# Side-chain changes in a nanobody modelled against an SRPBCC family protein

The target is an SRPBCC family protein from a Candidatus Rokubacteria bacterium.

Target sequence: MPPLSHCVTAECAVPARRAYAFLADGLEVGRWALGSFAASKVGRNLFRGRSLFDGTDVLYRPVGDAARLIVDYHVGTKPQALAPRVMARVVPGEATGRDKGSCLVTLVAWRDASMSEARWERLVACHEVEIRLVQALLAEGKGP

Starting nanobody, numbered sequentially rather than by an antibody scheme: EVQLVESGGGLVQAGGSLRLSCVASGITIANDLMAWYRQPPGNERDWVATIFQENTLYADSVKGRFTVSRDNAKNTLYLQMNSLEPEDTATYYCWDYFKNIWGQGTLVTVSS

Computed backbone of the complex, before any changes:
């Protein structure tokens, strides 16, 4: 049976609220999301990025829930047809027996029913890179 | 003084192999997101491969044939290209994402 979702997690050396704020910031998304890099704001909580893979424009709206430390990313090519296919979840480090100044960040993607196997495999590989990029960018935000 | 310099391009027969190098000077690339792009003659620049830490990502057209790697001691990014096809003919560029620095490119020509 084909997979219906992909989850990838990294430990980040910053408090959970800082990781959440970074993930919920639509301009910061353009620094780690390879399918929508170099972001600019184009409307109220609406952002445009460029795909590193084919140079096309992508639109997205990060919908955050600060109480639950969740960001749903509504993504598409038209503002009226964005879909919530990607999510970030942050878990405080102490909730899983880790350092209080750390957190876990999980990226989740749900496979669209029409998505080819090749496109799904690329999305999975992309998330594996992006979780490490998120981890590195959060660490650099402390010190660079 | 800060630059990325590609080398290793040339003329090769279809089915052959080449190894491209991208040497960085004035910057350290060991912990950077690095990528290879290519520009076929008369066309726009296309993404080929990305590497960050232990993770790699490939364009569908090169997956299984190309391997991106780096040697931190030599401050060098590599692209091993096997089973080359005429459609792989292009100028190949390396790119440092964090620093937004491009190399000047190296030409690869694959003859049938």
């Amino acid at each position: 049976m084909p997979p219906l979702s992909h989850c990838v997690t990294a430990e980040c050396a910053v408090p959970a609220r800082r990781a959440y704020a970074f993930l919920a910031d639509g301009l910061e998304v353009g620094r780690w999301a390879l399918g929508s890099f170099a972001a600019s704001k184009v409307g109220r909580n609406l952002f445009r990025g460029r795909s590193l893979f084919d140079g096309t424009d992508v639109l997205y709206r990060p919908v955050g829930d600060a109480a639950r430390l969740i960001v749903d990313y509504h993504v598409g090519t038209k503002p009226q047809a964005l879909a919530p296919r990607v999510m970030a979840r942050v878990v405080p480090g102490e909730a899983t027996g880790r350092d209080k100044g750390s957190c876990l960040v999980t990226l989740v993607a749900w496979r669209d029913a029409s998505m080819s196997e090749a496109r799904w495999e690329r999305l999975v590989a992309c998330h594996e890179v992006e979780i490490r990029l998120v981890q590195a960018l959060l660490a650099e935000g402390k010190g660079p | 003084e800060v630059q990325l310099v590609e080398s290793g391009g040339g003329l090769v027969q279809a089915g052959g192999s080449l190894r491209l190098s991208c040497v960085a000077s004035g910057i350290t690339i060991a912990n950077d997101l690095m990528a290879w792009y290519r520009q076929p003659p008369g066309n726009e620049r296309d993404w080929v491969a990305t590497i960050f830490q232990e993770n790699t990502l490939y364009a569908d057209s090169v997956k299984g044939r190309f391997t991106v790697s780096r040697d931190n001691a030599k401050n060098t990014l590599y692209l091993q290209m096997n089973s080359l096809e005429p459609e792989d003919t292009a100028t190949y560029y390396c790119w440092d994402y964090f620093k937004n620095i491009w190399g000047q490119g190296t030409l690869v020509t694959v003859s049938s």

Every structure and every effect on binding described here is computed, and none is measured.

## 1. Mutant L57I

Leu57, in the binder's CDR2, rests against the target's loop residue Phe53 and its helical residues Ala125, Cys126 and Val129. With isoleucine in its place, predicted affinity increases over the starting design, and this mutant becomes the incumbent.

Ile57 keeps the same partners. Elsewhere, the binder's Trp47 gains contact with target Arg122, while its Leu33 loses target Leu34. Isoleucine is as hydrophobic as leucine but branches nearer the backbone, which may fit this nonpolar patch better.

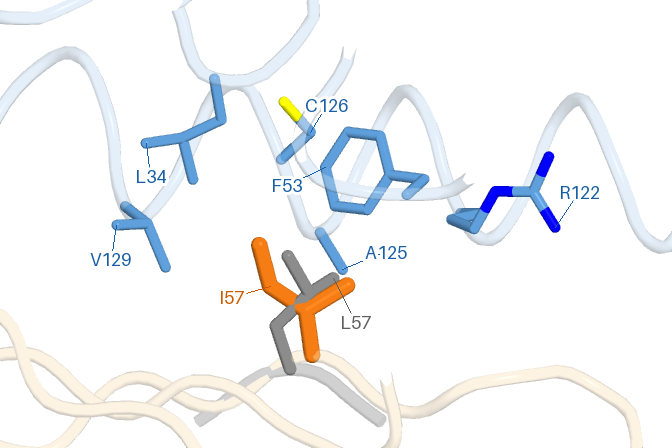
L57I near target Phe53, Ala125, Cys126 and Val129, with the old side chain gray, the new one orange and target residues blue. The close-ups each come from a single predicted structure, whose polar contacts are dashed; only those that persist from model to model count as bonds in the text.

## 2. Mutant L33I+Y58Q

The binder's Leu33, in CDR1, contacts target Leu133, and its Tyr58, in CDR2, only grazes target Arg122. When they become isoleucine and glutamine, computed binding goes down sharply, and neither change is kept.

Ile33 touches target Leu34 instead of Leu133, Gln58 finds no lasting partner, and the binder's Ile57 loses target Phe53. Disturbed hydrophobic packing is a plausible cause, but the two changes cannot be judged separately.

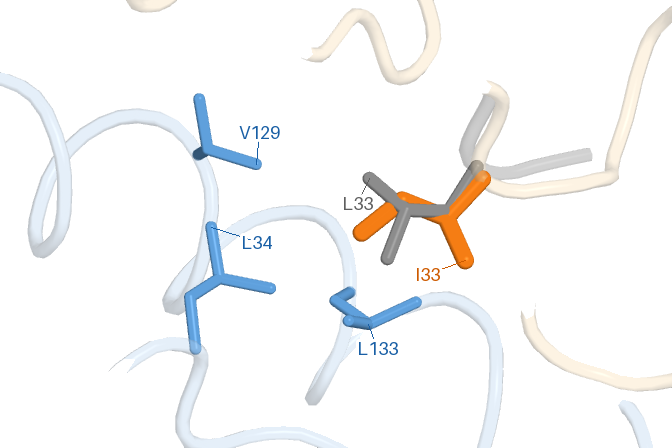
L33I with target Leu34, Val129 and Leu133.

## 3. Mutant F52W

Phe52 of the binder's CDR2 lies on a target helix, against Arg132, Leu133 and Ala136. The tryptophan mutant is far less likely to bind, by the model, so phenylalanine stays.

The complex has no reliable predicted arrangement from which to read new contacts. Tryptophan is also aromatic, but its larger ring system may not fit the available space.

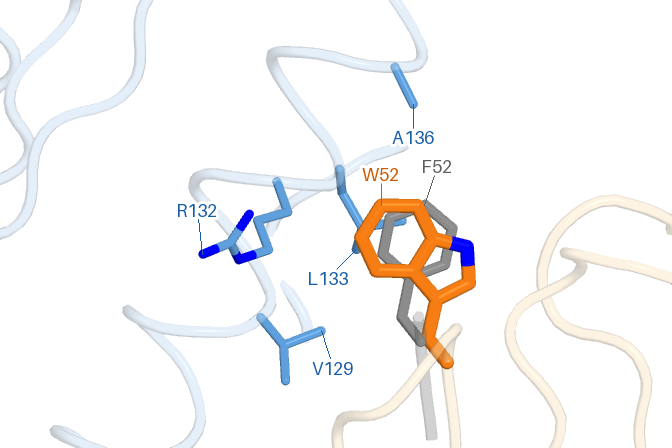
F52W with target Val129, Arg132, Leu133 and Ala136.

## 4. Mutant F52M+N55W

Here methionine replaces the binder's Phe52, and tryptophan replaces Asn55, a CDR2 residue touching target Glu128 and Val129. Predicted affinity decreases greatly, leaving the incumbent in place.

The model cannot settle on a binding geometry. Flexible methionine may be a poor substitute for a flat ring against target Arg132 and Leu133, or tryptophan may crowd the helix. Either could account for the result.

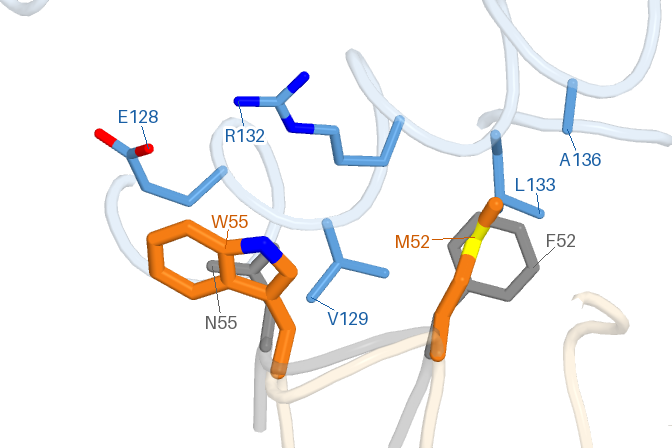
F52M+N55W with target Glu128, Val129, Arg132 and Leu133.

## 5. Mutant I57K

The binder's Ile57 covers the patch formed by target Phe53, Ala125, Cys126 and Val129. Lysine at this position sends computed binding steeply down and is discarded.

No dependable pose emerges. The likely difficulty is that lysine brings a charge, costly to strip of water, onto a surface that offers it no compensating partner.

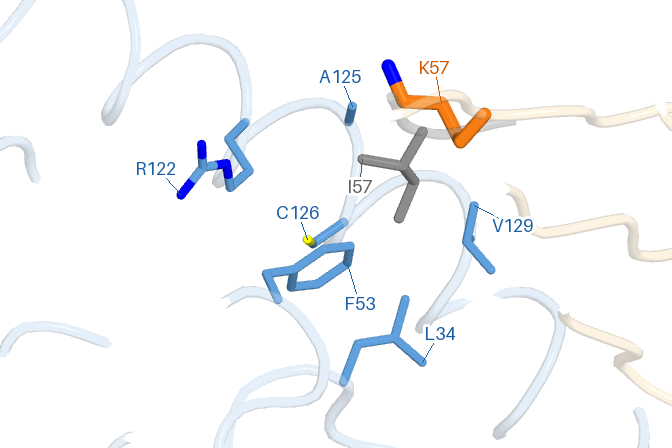
I57K with target Phe53, Ala125, Cys126 and Val129.

## 6. Mutant F52K

Lysine now replaces the binder's Phe52, the ring against target Arg132, Leu133 and Ala136. By the model, this mutant is much less likely to bind, and the incumbent stands.

Its placement on the target is uncertain. Lysine removes a broad nonpolar face and would put a positive charge near target Arg132, both of which probably count against it.

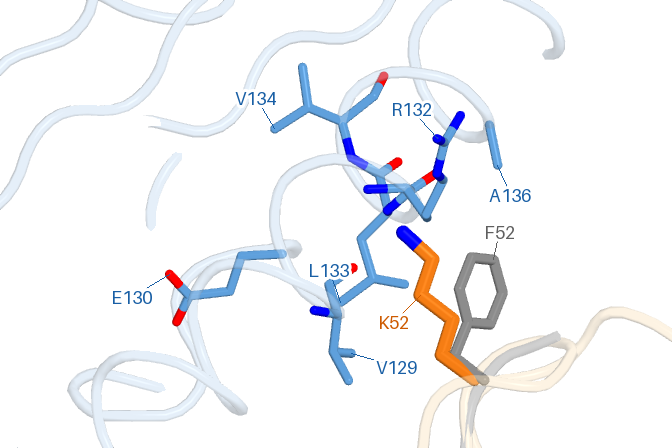
F52K laid onto the earlier design's pose, with target Val129, Arg132, Leu133 and Ala136.

## 7. Mutant I57F

This change puts an aromatic ring where the binder's Ile57 meets target Phe53, Ala125, Cys126 and Val129. The decrease in predicted affinity is large, and isoleucine is retained.

Again the model gives no trustworthy pose. Since leucine and isoleucine are both accommodated, hydrophobicity alone seems insufficient: the site probably needs a compact aliphatic group.

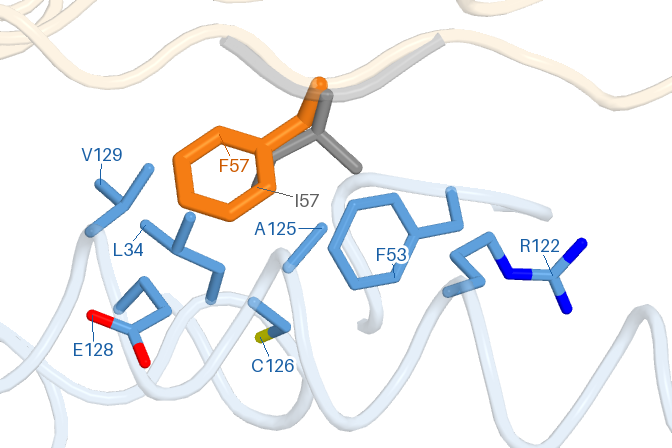
I57F laid onto the earlier design's pose, with target Phe53, Ala125, Cys126 and Val129.

## 8. Mutant N55R

The binder's Asn55, beside target Glu128 and Val129, becomes arginine. Computed binding goes down, and the change is dropped.

Arg55 forms a salt bridge with target Glu128, hydrogen-bonds to its backbone, and lies against Glu128, Val129 and Arg132. However, it also brings its positive charge close to that of Arg132. Repulsion may outweigh the new bonds, especially as exposed salt bridges often contribute little.

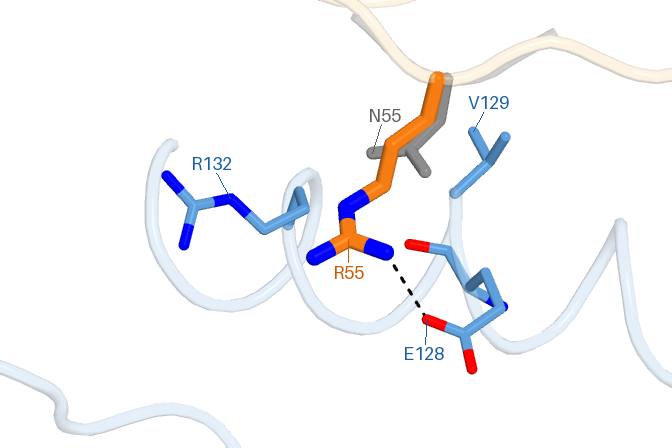
N55R with target Glu128, Val129 and Arg132.

## 9. Mutant T50L+Y58M

In the binder's CDR2, Thr50 only brushes target Leu34, and Tyr58 has similarly faint contact with target Arg122. With leucine and methionine at these positions, predicted affinity increases, and both pass into the new incumbent.

Leu50 reaches target Phe53 and Val129, while the binder's Ile57 gives up Phe53. Met58 has no stable contact with the target. Better filling of the hydrophobic patch by leucine is a reasonable explanation, although neither change is tested alone.

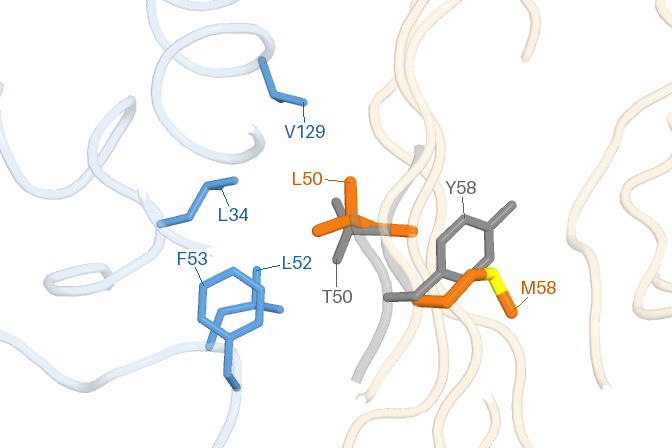
T50L+Y58M with target Leu34, Leu52, Phe53 and Val129.

## 10. Mutant F52N+F98W

The binder's Phe52 now contacts target Val129, Arg132 and Leu133, and Phe98, in CDR3, contacts target Leu133 and Leu137. Exchanging them for asparagine and tryptophan makes the nanobody far less likely to bind, by the model. Both phenylalanines remain.

No convincing complex is predicted. Small, polar asparagine would cover the helix poorly, but the extra bulk of Trp98 could also contribute.

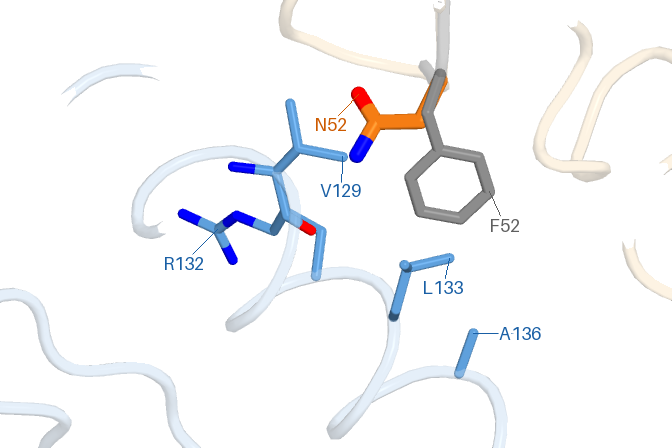
F52N with target Val129, Arg132, Leu133 and Ala136.

## 11. Mutant F52T+N55Q

Threonine replaces the binder's Phe52 over target Val129, Arg132 and Leu133, while glutamine replaces Asn55, which now only skims target Glu128, Val129 and Arg132. Computed binding goes down substantially, and the pair is set aside.

The pose is unresolved. Loss of the phenyl ring would fit the other results at position 52, though the effect of glutamine cannot be separated from it.

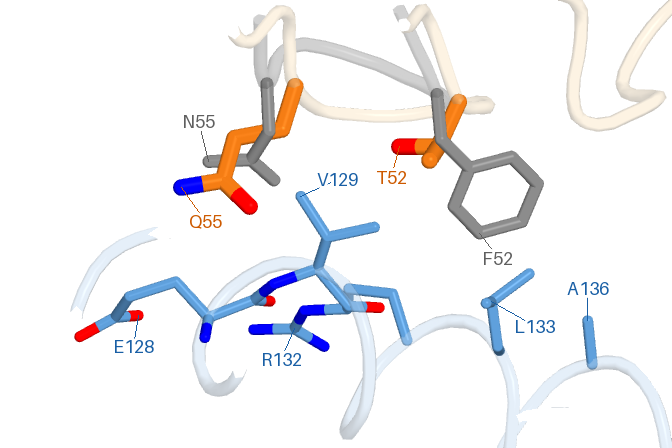
F52T+N55Q with target Glu128, Val129, Arg132 and Leu133.

## 12. Mutant N55H+Y97K

Histidine replaces the lightly engaged Asn55 of the binder, and lysine replaces Tyr97 in CDR3. This tyrosine hydrogen-bonds to the backbone of target Gly30 and Arg31 and lies against target Arg31, Phe37 and Leu52. Predicted affinity is essentially unchanged, so the incumbent is kept.

His55 stays at the fringe of target Glu128, Val129 and Arg132. Lys97 preserves a backbone bond to Arg31 and contact with Leu52, but loses the tyrosine's other interactions. What remains may suffice, or the two changes may offset each other.

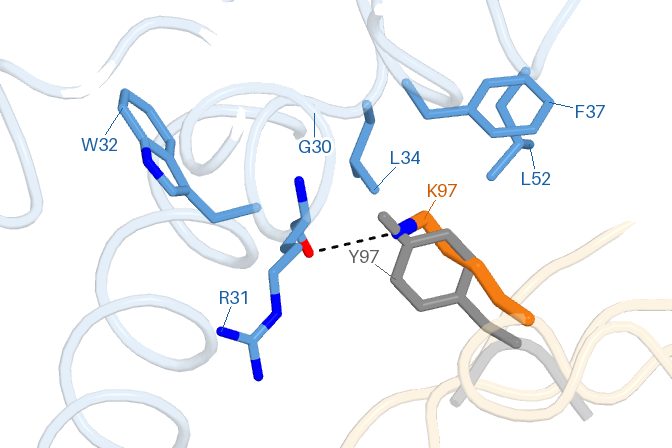
Y97K with target Gly30, Arg31, Phe37 and Leu52.

## 13. Mutant Q53G

Gln53, in the binder's CDR2, makes only glancing contact with target Arg132. The glycine mutant is less likely to bind, by the model, and glutamine is retained.

Gly53 has no persistent target contact. So small a loss hardly explains the outcome, but glycine may also loosen the loop that positions the binder's Phe52.

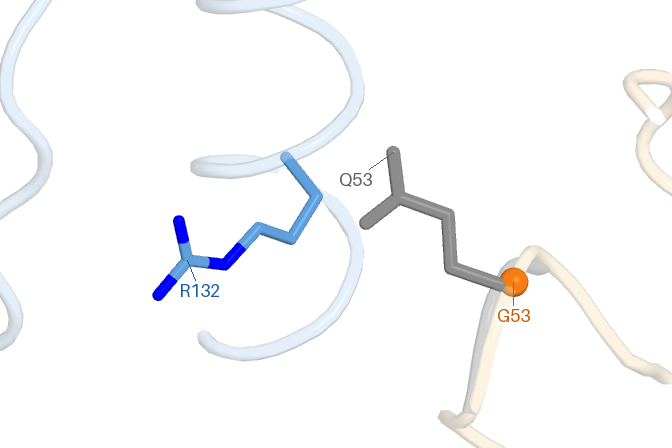
Q53G with target Arg132.

## 14. Mutant A59G

Ala59, at the end of the binder's CDR2, has no regular contact with the target. With glycine there, computed binding stays about level, and the incumbent is unchanged.

Gly59 just reaches target Arg122. The alanine methyl group apparently adds little to the interface.

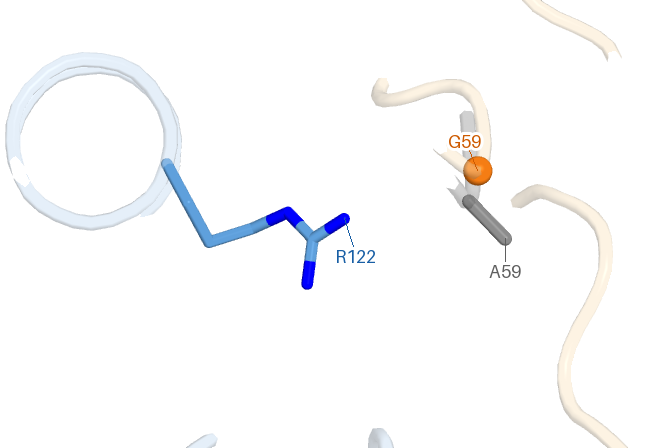
A59G with target Arg122.

## 15. Mutant A59Q

The same noncontacting Ala59 of the binder becomes the longer, polar glutamine. Predicted affinity decreases, and alanine stays.

Gln59 also lacks a consistent partner. The binder's Phe52 gains target Ala136, while its Trp47 loses target Leu52. A larger side chain may shift the nanobody on the target, an indirect effect that glycine would avoid.

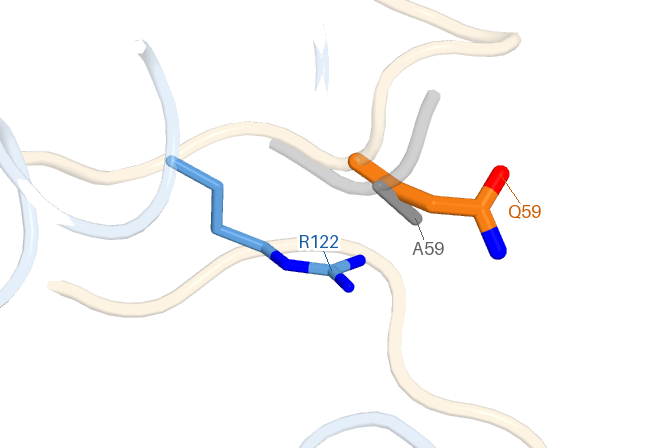
A59Q with target Arg122.

## 16. Mutant N55L

Leucine replaces the binder's Asn55 at its loose contact with target Glu128, Val129 and Arg132. Computed binding goes up, and this mutant becomes the incumbent.

Leu55 sits firmly against those same residues. Nearby, the binder's Gln53 gains a hydrogen bond to target Arg132, and its Glu54 gains a salt bridge with it. Leucine probably covers Val129 and the nonpolar stems of the charged residues without the repulsion that Arg55 introduces.

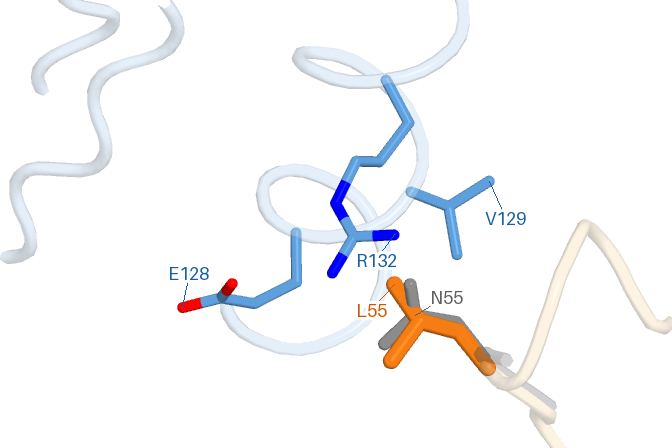
N55L with target Glu128, Val129 and Arg132.

## The resulting design

The best design overall is T50L+N55L+L57I+Y58M. Its predicted affinity is far above that of the starting nanobody, and its interface is modelled with confidence.

Final sequence: EVQLVESGGGLVQAGGSLRLSCVASGITIANDLMAWYRQPPGNERDWVALIFQELTIMADSVKGRFTVSRDNAKNTLYLQMNSLEPEDTATYYCWDYFKNIWGQGTLVTVSS

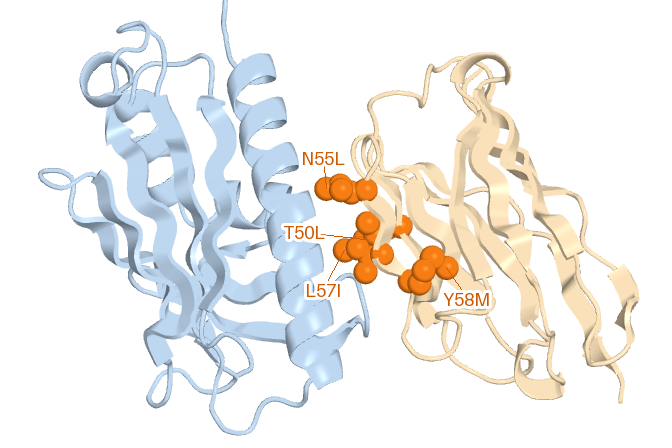
The whole final complex, with the target pale blue, the binder pale orange and the side chains that differ from the start as orange spheres.

## What the target wants from a binder

The predictions favor closely fitted hydrophobic side chains from CDR2 along the target's helical surface from Ala125 to Leu133. The binder's position 52 appears to need phenylalanine, since every mutant replacing it fares far worse in the model. Position 57 favors isoleucine and position 55 leucine. The binder's Leu50 covers target Phe53, although its benefit is seen only together with Met58.

Polar groups are best placed around this core. The binder's Gln53 and Glu54 engage target Arg132, and its framework Asp60 pairs with target Arg122. On the target's loops, the binder's Trp47 and Trp95 supply aromatic packing and its Tyr37 bonds to the backbone of Leu52, while the binder's Leu33 and Phe98 cover helical Leu133. None of these supporting residues except Gln53 is changed alone, so their roles rest mainly on modelled contacts. The binder's Tyr97 bonds to the backbone of target Gly30 and Arg31, yet lysine is tolerated there alongside His55.

The predictions argue against positive charge near target Arg132 or on the patch under position 57, larger rings or chains at binder positions 52 and 57, glycine at 53 and glutamine at 59. They favor an uncharged side chain of fitting shape over one that adds a salt bridge beside a like charge.